A nanobody against a Listeriaceae GlnR/MerR family regulator

The target is a GlnR/MerR family transcription regulator from Listeriaceae, possibly a single domain of it: MYRIGEFAEMTGLTKETLRYYAQIELLTPVFVEPRNKYSYYDNNSFLVARLLVYLRRFDFSIQEMLMVVHDRSLDELEEILKEKKVALRQQIVDTEAIISEIDGFLEMEE

The starting nanobody, numbered sequentially along its chain, is: QVQLVESGGGLVQPGRSLRLSCAASGYTGSFLLVAWYRQAPGKQRELVASILLTGFTSYADSVKGRFTISRDNGKNTVYLQMNSLKPEDTAVYYCNVGQGKYWGQGTQVTVSS

In silico complex, binder last:
């Protein structure tokens, strides 16, 4: 088992993030010592934490991550991922349009 | 209501292979995480391998490169392929779902000359 400090180092999550995830039941410790309230995590916790780090990188909201963890539907996860891909592709299109507008301004000044 | 049945254990010589299965019934969804644990006589139960709904896996250092966990979501079944078995792998193997909530009865694996 790992205490919160060691687990934060292992996962790249801050202790503040881990406390928040425990508070909202997104990732909870496997054991909390009754006397000192220290939280402990295990290798299963680590595997779930790795998933959450990827979901955050993919721009999942807290609510979307809660649905993944608690609803446990592979089909639903795949649909959200497809939606994230569409959103990212639209951002690429929008950004390319802005670049073209800048090019237009630069040519007008020449 | 959820029932887990492990199978595939047995007595084998060192260096041989076994494939364990864990079949779940009484549940219509997919579990977020399925794990294999093992417990040798007089020792604490230890986590051996885990697999997430997404296919991400984790292994204990003692079994990395020798054991492979996999899942068949269509059958709600999880497998543990155990290669290059050693006497130290002798234990009762349990599958676990629901993050500790549901346990199987266990299947004995004995590796001995």
């Amino acid at each position: 088992m790992y205490r919160i400090g060691e687990f934060a180092e292992m996962t790249g999550l801050t202790k503040e993030t881990l406390r928040y995830y425990a508070q909202i039941e997104l990732l909870t410790p496997v054991f909390v010592e009754p006397r000192n309230k220290y939280s402990y995590y295990d290798n299963n916790s680590f595997l779930v934490a790795r998933l959450l780090v990827y979901l955050r990188r993919f721009d999942f909201s807290i609510q979307e991550m809660l649905m993944v963890v608690h609803d446990r539907s592979l089909d639903e996860l795949e649909e959200i991922l497809k939606e994230k891909k569409v959103a990212l592709r639209q951002q690429i299109v929008d950004t390319e349009a802005i670049i073209s507008e800048i090019d237009g301004f630069l040519e007008m000044e020449e | 209501q959820v029932q887990l049945v492990e199978s595939g254990g047995g007595l084998v010589q060192p260096g041989r292979s076994l494939r364990l299965s864990c079949a779940a019934s009484g549940y219509t969804g997919s579990f977020l995480l399925v794990a294999w644990y093992r417990q040798a006589p007089g020792k604490q139960r230890e986590l051996v391998a885990s697999i997430l709904l997404t296919g991400f896996t984790s292994y204990a250092d003692s079994v990395k490169g020798r054991f492979t966990i996999s899942r068949d979501n269509g059958k709600n079944t999880v497998y543990l392929q155990m290669n290059s078995l050693k006497p130290e792998d002798t234990a009762v193997y349990y599958c676990n779902v629901g993050q500790g909530k549901y346990w199987g009865q266990g299947t004995q694996v004995t590796v001995s000359s």

Every structure and every effect on binding described here comes from computation, not from experiment.

The first trial makes G29S in the binder's CDR1, and predicted affinity is similar to that of the starting design. Glycine has no steady contact, while serine only grazes target D71 and R72. Elsewhere, binder F56 gains packing against target R50, without evident benefit. The starting design remains the template, the best design so far, on which each trial builds.

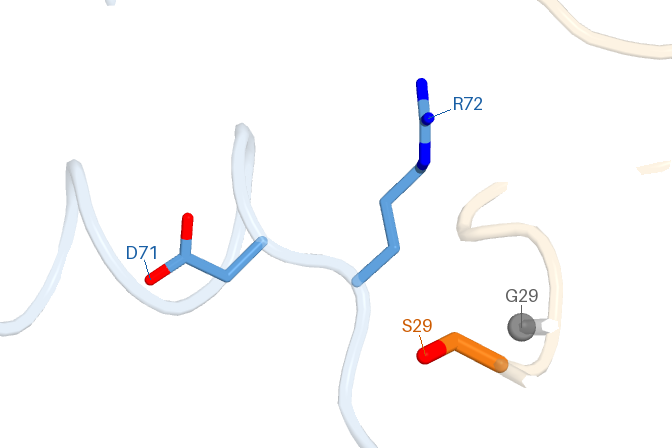
G29S beside target D71 and R72, with the old side chain gray, the new one orange and target residues blue. Throughout, dashed lines are the polar contacts of just the one model drawn; the text counts only contacts that most of the models share.

Trial 2 introduces L33R+T54N, and the binder's hold is predicted to loosen greatly. In the template, L33 of CDR1 rests against target N44 and L47, and T54 of CDR2 skims target L51 and L77. The variant cannot be placed reliably. Charged or more polar groups probably suit these leucine-rich surfaces poorly, though the two effects cannot be separated. Neither substitution is kept.

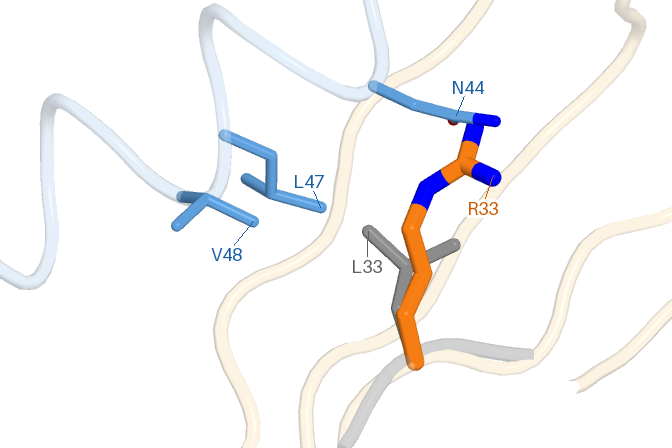
L33R laid onto the template's pose, near target N44, L47 and V48.

Next to the template, the Q99E variant of trial 3 is predicted to bind worse. This CDR3 glutamine has no consistent target contact, and the glutamate variant yields no dependable pose. The substitution adds a negative charge, but the contacts do not explain the loss. Glutamine stays.

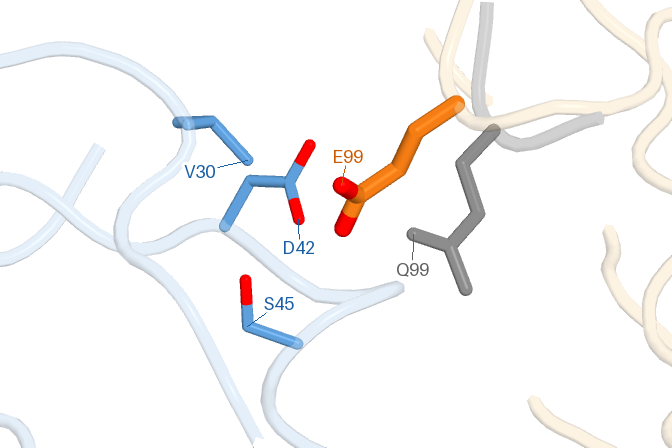
Q99E laid onto the template's pose, near target V30, D42 and S45.

For I51V+T57S in trial 4, the prediction is essentially unchanged binding. Both substitutions trim a methyl group from a CDR2 residue. Binder I51 brushes target L47, whereas valine makes no steady contact. T57 brushes target L47 and R50, and serine keeps only the former. Such marginal contacts seem dispensable, and the template stands.

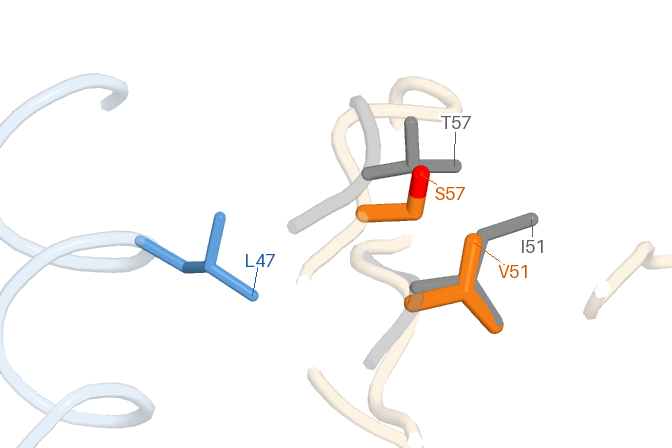
I51V and T57S beside target L47.

Trial 5 tests L52H+T57Y, also in CDR2, and predicted affinity is lower. Binder L52 lies against target L47 and L51, a nonpolar helical surface well matched to an aliphatic side chain. Histidine brings a polar ring to that surface, while tyrosine adds bulk at peripheral position 57. No convincing pose emerges, so either could be responsible, and both are discarded.

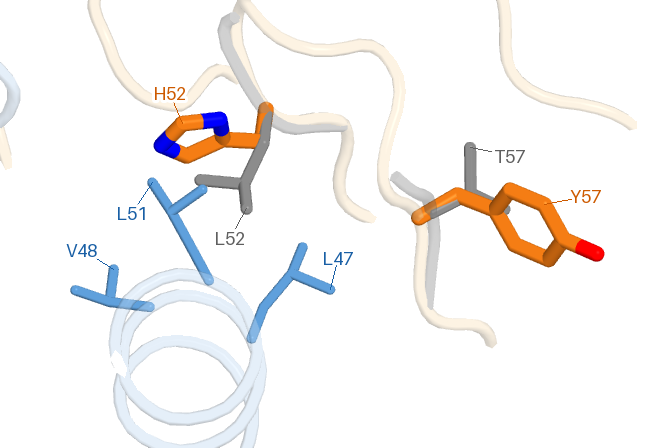
L52H and T57Y laid onto the template's pose, near target L47, V48 and L51.

With L32Q present in trial 6, the hold on the target is expected to loosen. This CDR1 leucine nestles against target V48, V69 and R72. The variant's placement is uncertain, but a plausible reading is that an amide, which needs hydrogen-bond partners, substitutes poorly for leucine beside valines. Leucine is retained.

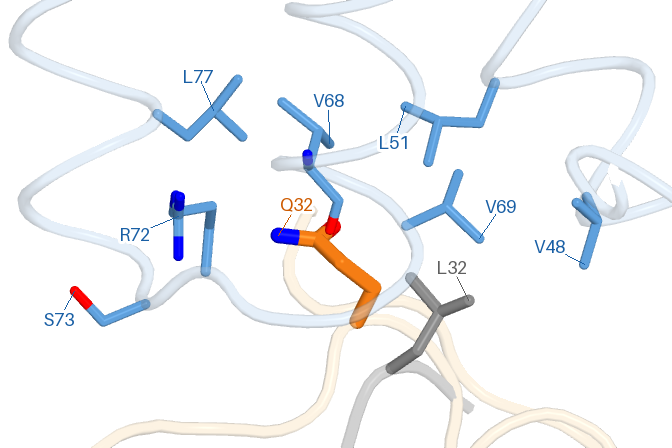
L32Q among target V48, L51, V68, V69, R72, S73 and L77.

In trial 7, the L52H+T57L variant is predicted to bind far worse than the template. Again the leucine that covers target L47 and L51 is replaced, and again the pose is unresolved. Histidine is common to trials 5 and 7, which casts suspicion on it, but both also enlarge binder residue 57, so it is never isolated. The template is unchanged.

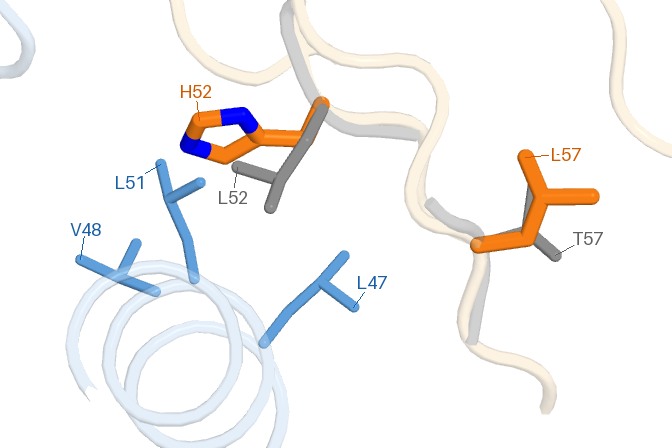
L52H and T57L laid onto the template's pose, near target L47, V48 and L51.

Trial 8 combines F31Q+L53A+T54F, and the predicted result is greatly improved binding. In CDR2, the light touch of T54 gives way to a phenyl ring packed against target L77, E78 and L81. Binder L53 had leaned on target L74, while alanine only skims L74 and L77. In CDR1, F31 had no steady contact, and glutamine grazes target R72 and L74.

The neighbors adjust too. Binder S30 now packs against target L74, and backbone-to-backbone hydrogen bonds join S30 to target L74 and binder L32 to target R72. Binder L32 loses target V69, and L33 loses target L47. Broader nonpolar packing and backbone pairing plausibly outweigh these losses, although this trial credits no single substitution. The variant becomes the template.

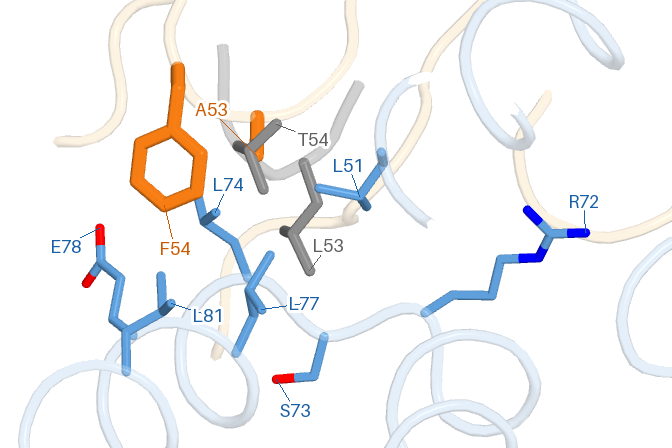
L53A and T54F among target L51, R72, S73, L74, L77, E78 and L81.

Trial 9 makes F54L, and predicted affinity falls below that of the new template. Leucine settles against target L51 instead of L77, E78 and L81. Binder L32 also loses its packing and backbone bond with target R72, though framework R71 gains contact with target L74. Since leucine is also nonpolar, the ring's reach and shape appear to matter. Phenylalanine stays.

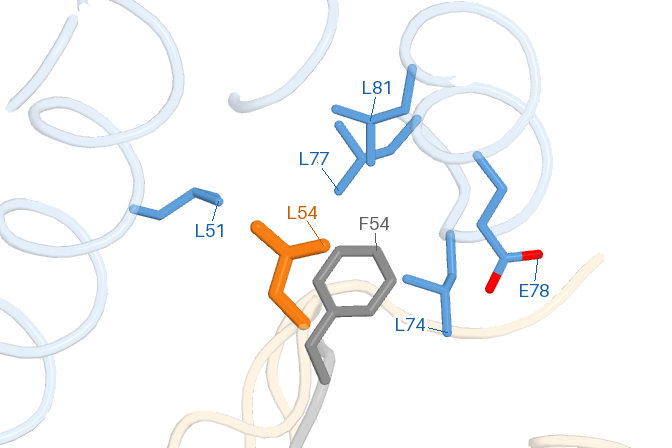
F54L among target L51, L74, L77, E78 and L81.

Given F54I+S58T in trial 10, the binder's grip is predicted to weaken sharply. Isoleucine, like leucine, meets target L51 and gives up the ring's contacts. At CDR2 position 58, serine hydrogen-bonds to target N43 and packs against target L47, whereas threonine only packs against both. Binder L33 regains target L47, but the backbone bonds of S30 and L32 disappear, suggesting that the disturbance spreads to CDR1. Neither substitution is adopted.

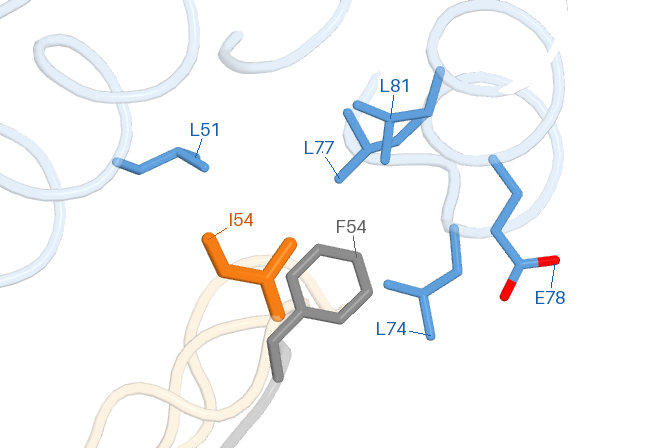
F54I among target L51, L74, L77, E78 and L81.

Trial 11 takes S58T alone, and this variant is predicted to bind worse than the template. The hydrogen bond to target N43 again becomes simple packing, and a new contact between binder R71 and target L74 does not compensate. Threonine's extra methyl may hinder the placement of its hydroxyl. The loss is smaller than in trial 10, implying that F54I carries its own cost. Serine stays.

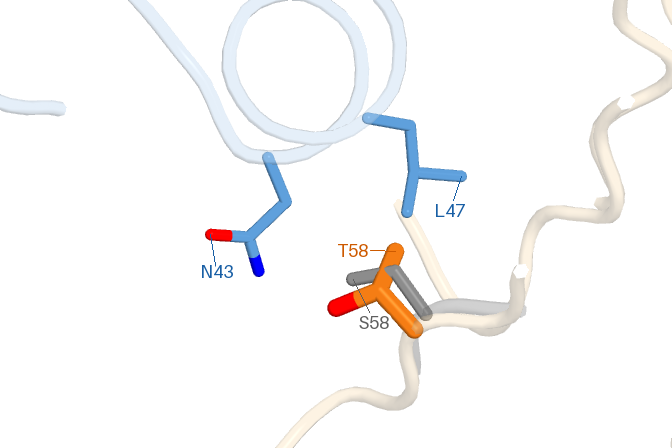
S58T beside target N43 and L47.

For L52I in trial 12, the computed outcome is improved binding. Isoleucine keeps leucine's contacts with target L47 and L51 and adds V48, while nearby binder F54 gains target L51 and F58. The two isomers differ in shape rather than size, so branching closer to the backbone probably fits this helical surface more snugly and may help seat the ring. L52I joins the template.

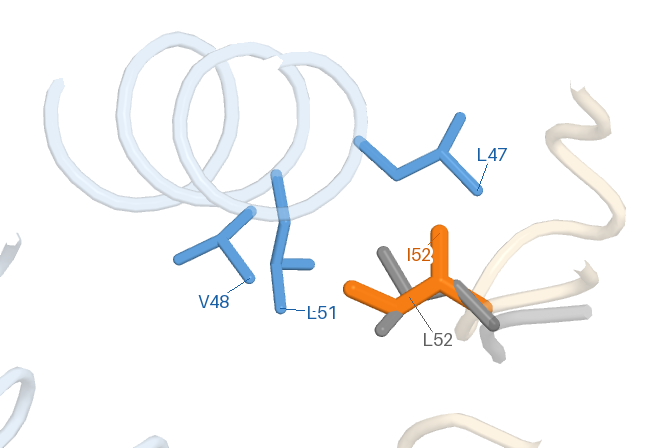
L52I against target L47, V48 and L51.

Trial 13 brings L32K+I51D+T57S, and predicted affinity is far lower. Binder L32 by now lies against target L51 and V68, while I51 and T57 just brush target L47. The variant has no trustworthy pose. Because T57S was tolerated alongside I51V, the new charges are the likelier causes: lysine replaces a leucine on a nonpolar patch, and aspartate takes a position that usually faces the nanobody's core. None is kept.

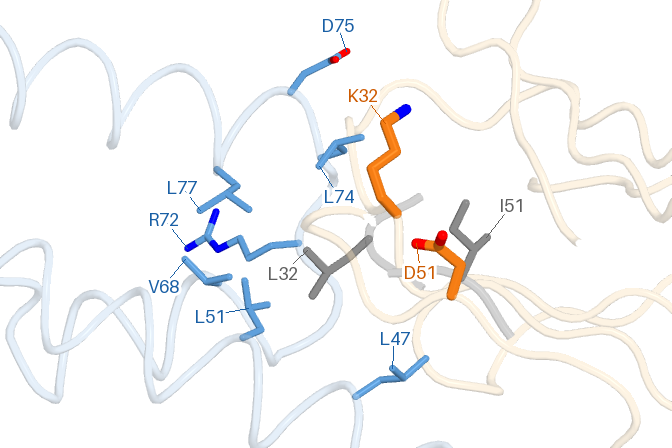
L32K and I51D laid onto the template's pose, near target L47, L51, V68, R72, L74, D75 and L77.

With I51A in trial 14, the hold is expected to loosen. Alanine grazes target L47 just as isoleucine does, and binder Q99 even gains packing and a hydrogen bond with target R72, so the contacts do not account for the decline. Given that valine was tolerated, position 51 may need nonpolar bulk to support CDR2 from within. Isoleucine is retained.

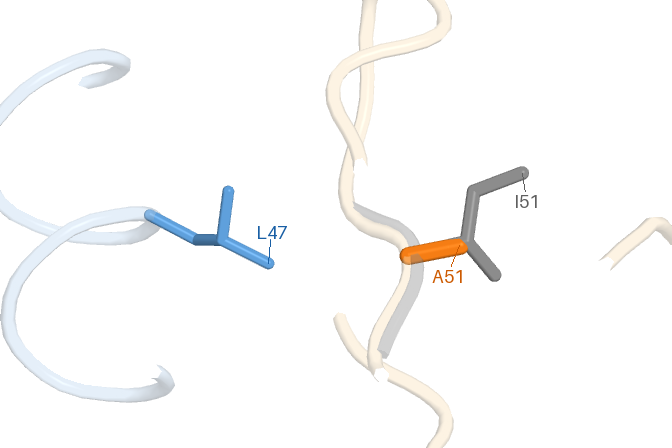
I51A beside target L47.

Next to the template, the G29S+Q99E variant of trial 15 is predicted to bind better. Binder G29 skims target D75, and serine skims both S73 and D75. Q99 only grazes target V30, whereas glutamate packs against target R72 and forms a salt bridge with it, an attractive explanation for the gain. Yet on the starting design, predicted binding was unaffected by G29S and weakened by Q99E. The intervening substitutions may have brought the arginine within reach, or the pair may cooperate. Both enter the template.

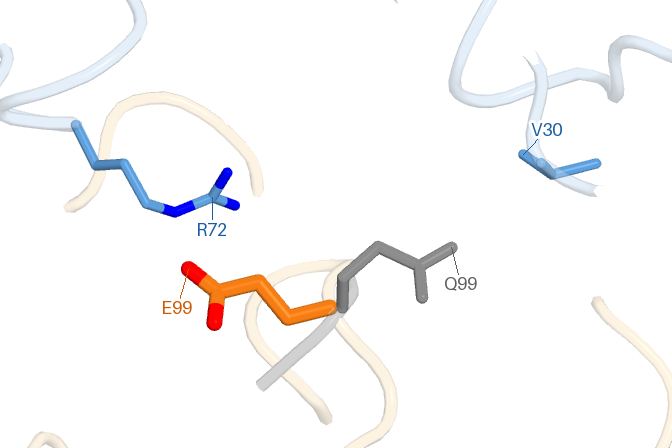
Q99E with target V30 and R72.

Trial 16 applies S30Y+A35T in CDR1, and the prediction is poorer binding. Tyrosine packs against target L74 and D75 but lacks serine's backbone bond to L74. Threonine turns alanine's faint contact with target N44 into a hydrogen bond, while framework Y37 loses its own bond to that asparagine. One bond thus seems merely exchanged and another forfeited, though neither substitution is tested alone. The template stands.

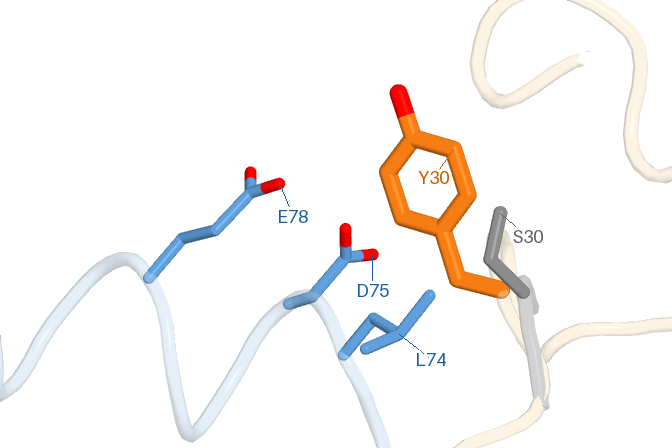
S30Y beside target L74, D75 and E78.

The best design overall is that of trial 15. It carries G29S+F31Q+L52I+L53A+T54F+Q99E, has a confidently modelled interface, and is predicted to bind far better than the starting nanobody: QVQLVESGGGLVQPGRSLRLSCAASGYTSSQLLVAWYRQAPGKQRELVASIIAFGFTSYADSVKGRFTISRDNGKNTVYLQMNSLKPEDTAVYYCNVGEGKYWGQGTQVTVSS

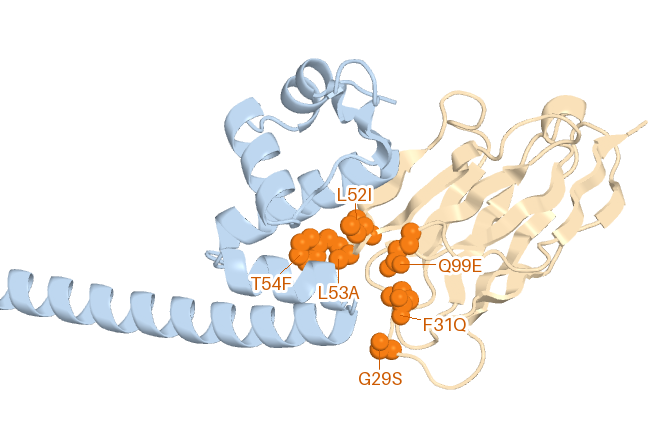
The whole final complex, with the target pale blue, the binder pale orange and side chains that differ from the start as orange spheres.

For this target, the predictions favor nonpolar side chains shaped to its helices. Binder position 54 does best with phenylalanine, which in the final model contacts target L51, Y54, L55, F58, L77 and L81. Position 52 prefers isoleucine, against target L47, V48 and L51, and position 32 prefers leucine, against target L51, V68 and R72. Binder F56, never varied, covers target R50 and Y54.

Around this core, the favored design makes specific polar contacts. Binder Y37 and S50 hydrogen-bond to target N44, against which binder L33 and L47 also pack. The backbone of binder S30 pairs with target L74, and those of L32 and V97 bond to target R72. Glutamate at 99 complements that arginine, but is favored only in the later setting, together with S29.

The predictions argue against polar or charged residues at binder position 32, smaller aliphatic residues in place of F54, alanine at 51 and threonine at 58. Less certainly, since they appear only in combinations, they disfavor charge at 33 or 51, histidine at 52, bulk at 30 or 57, and threonine at 35.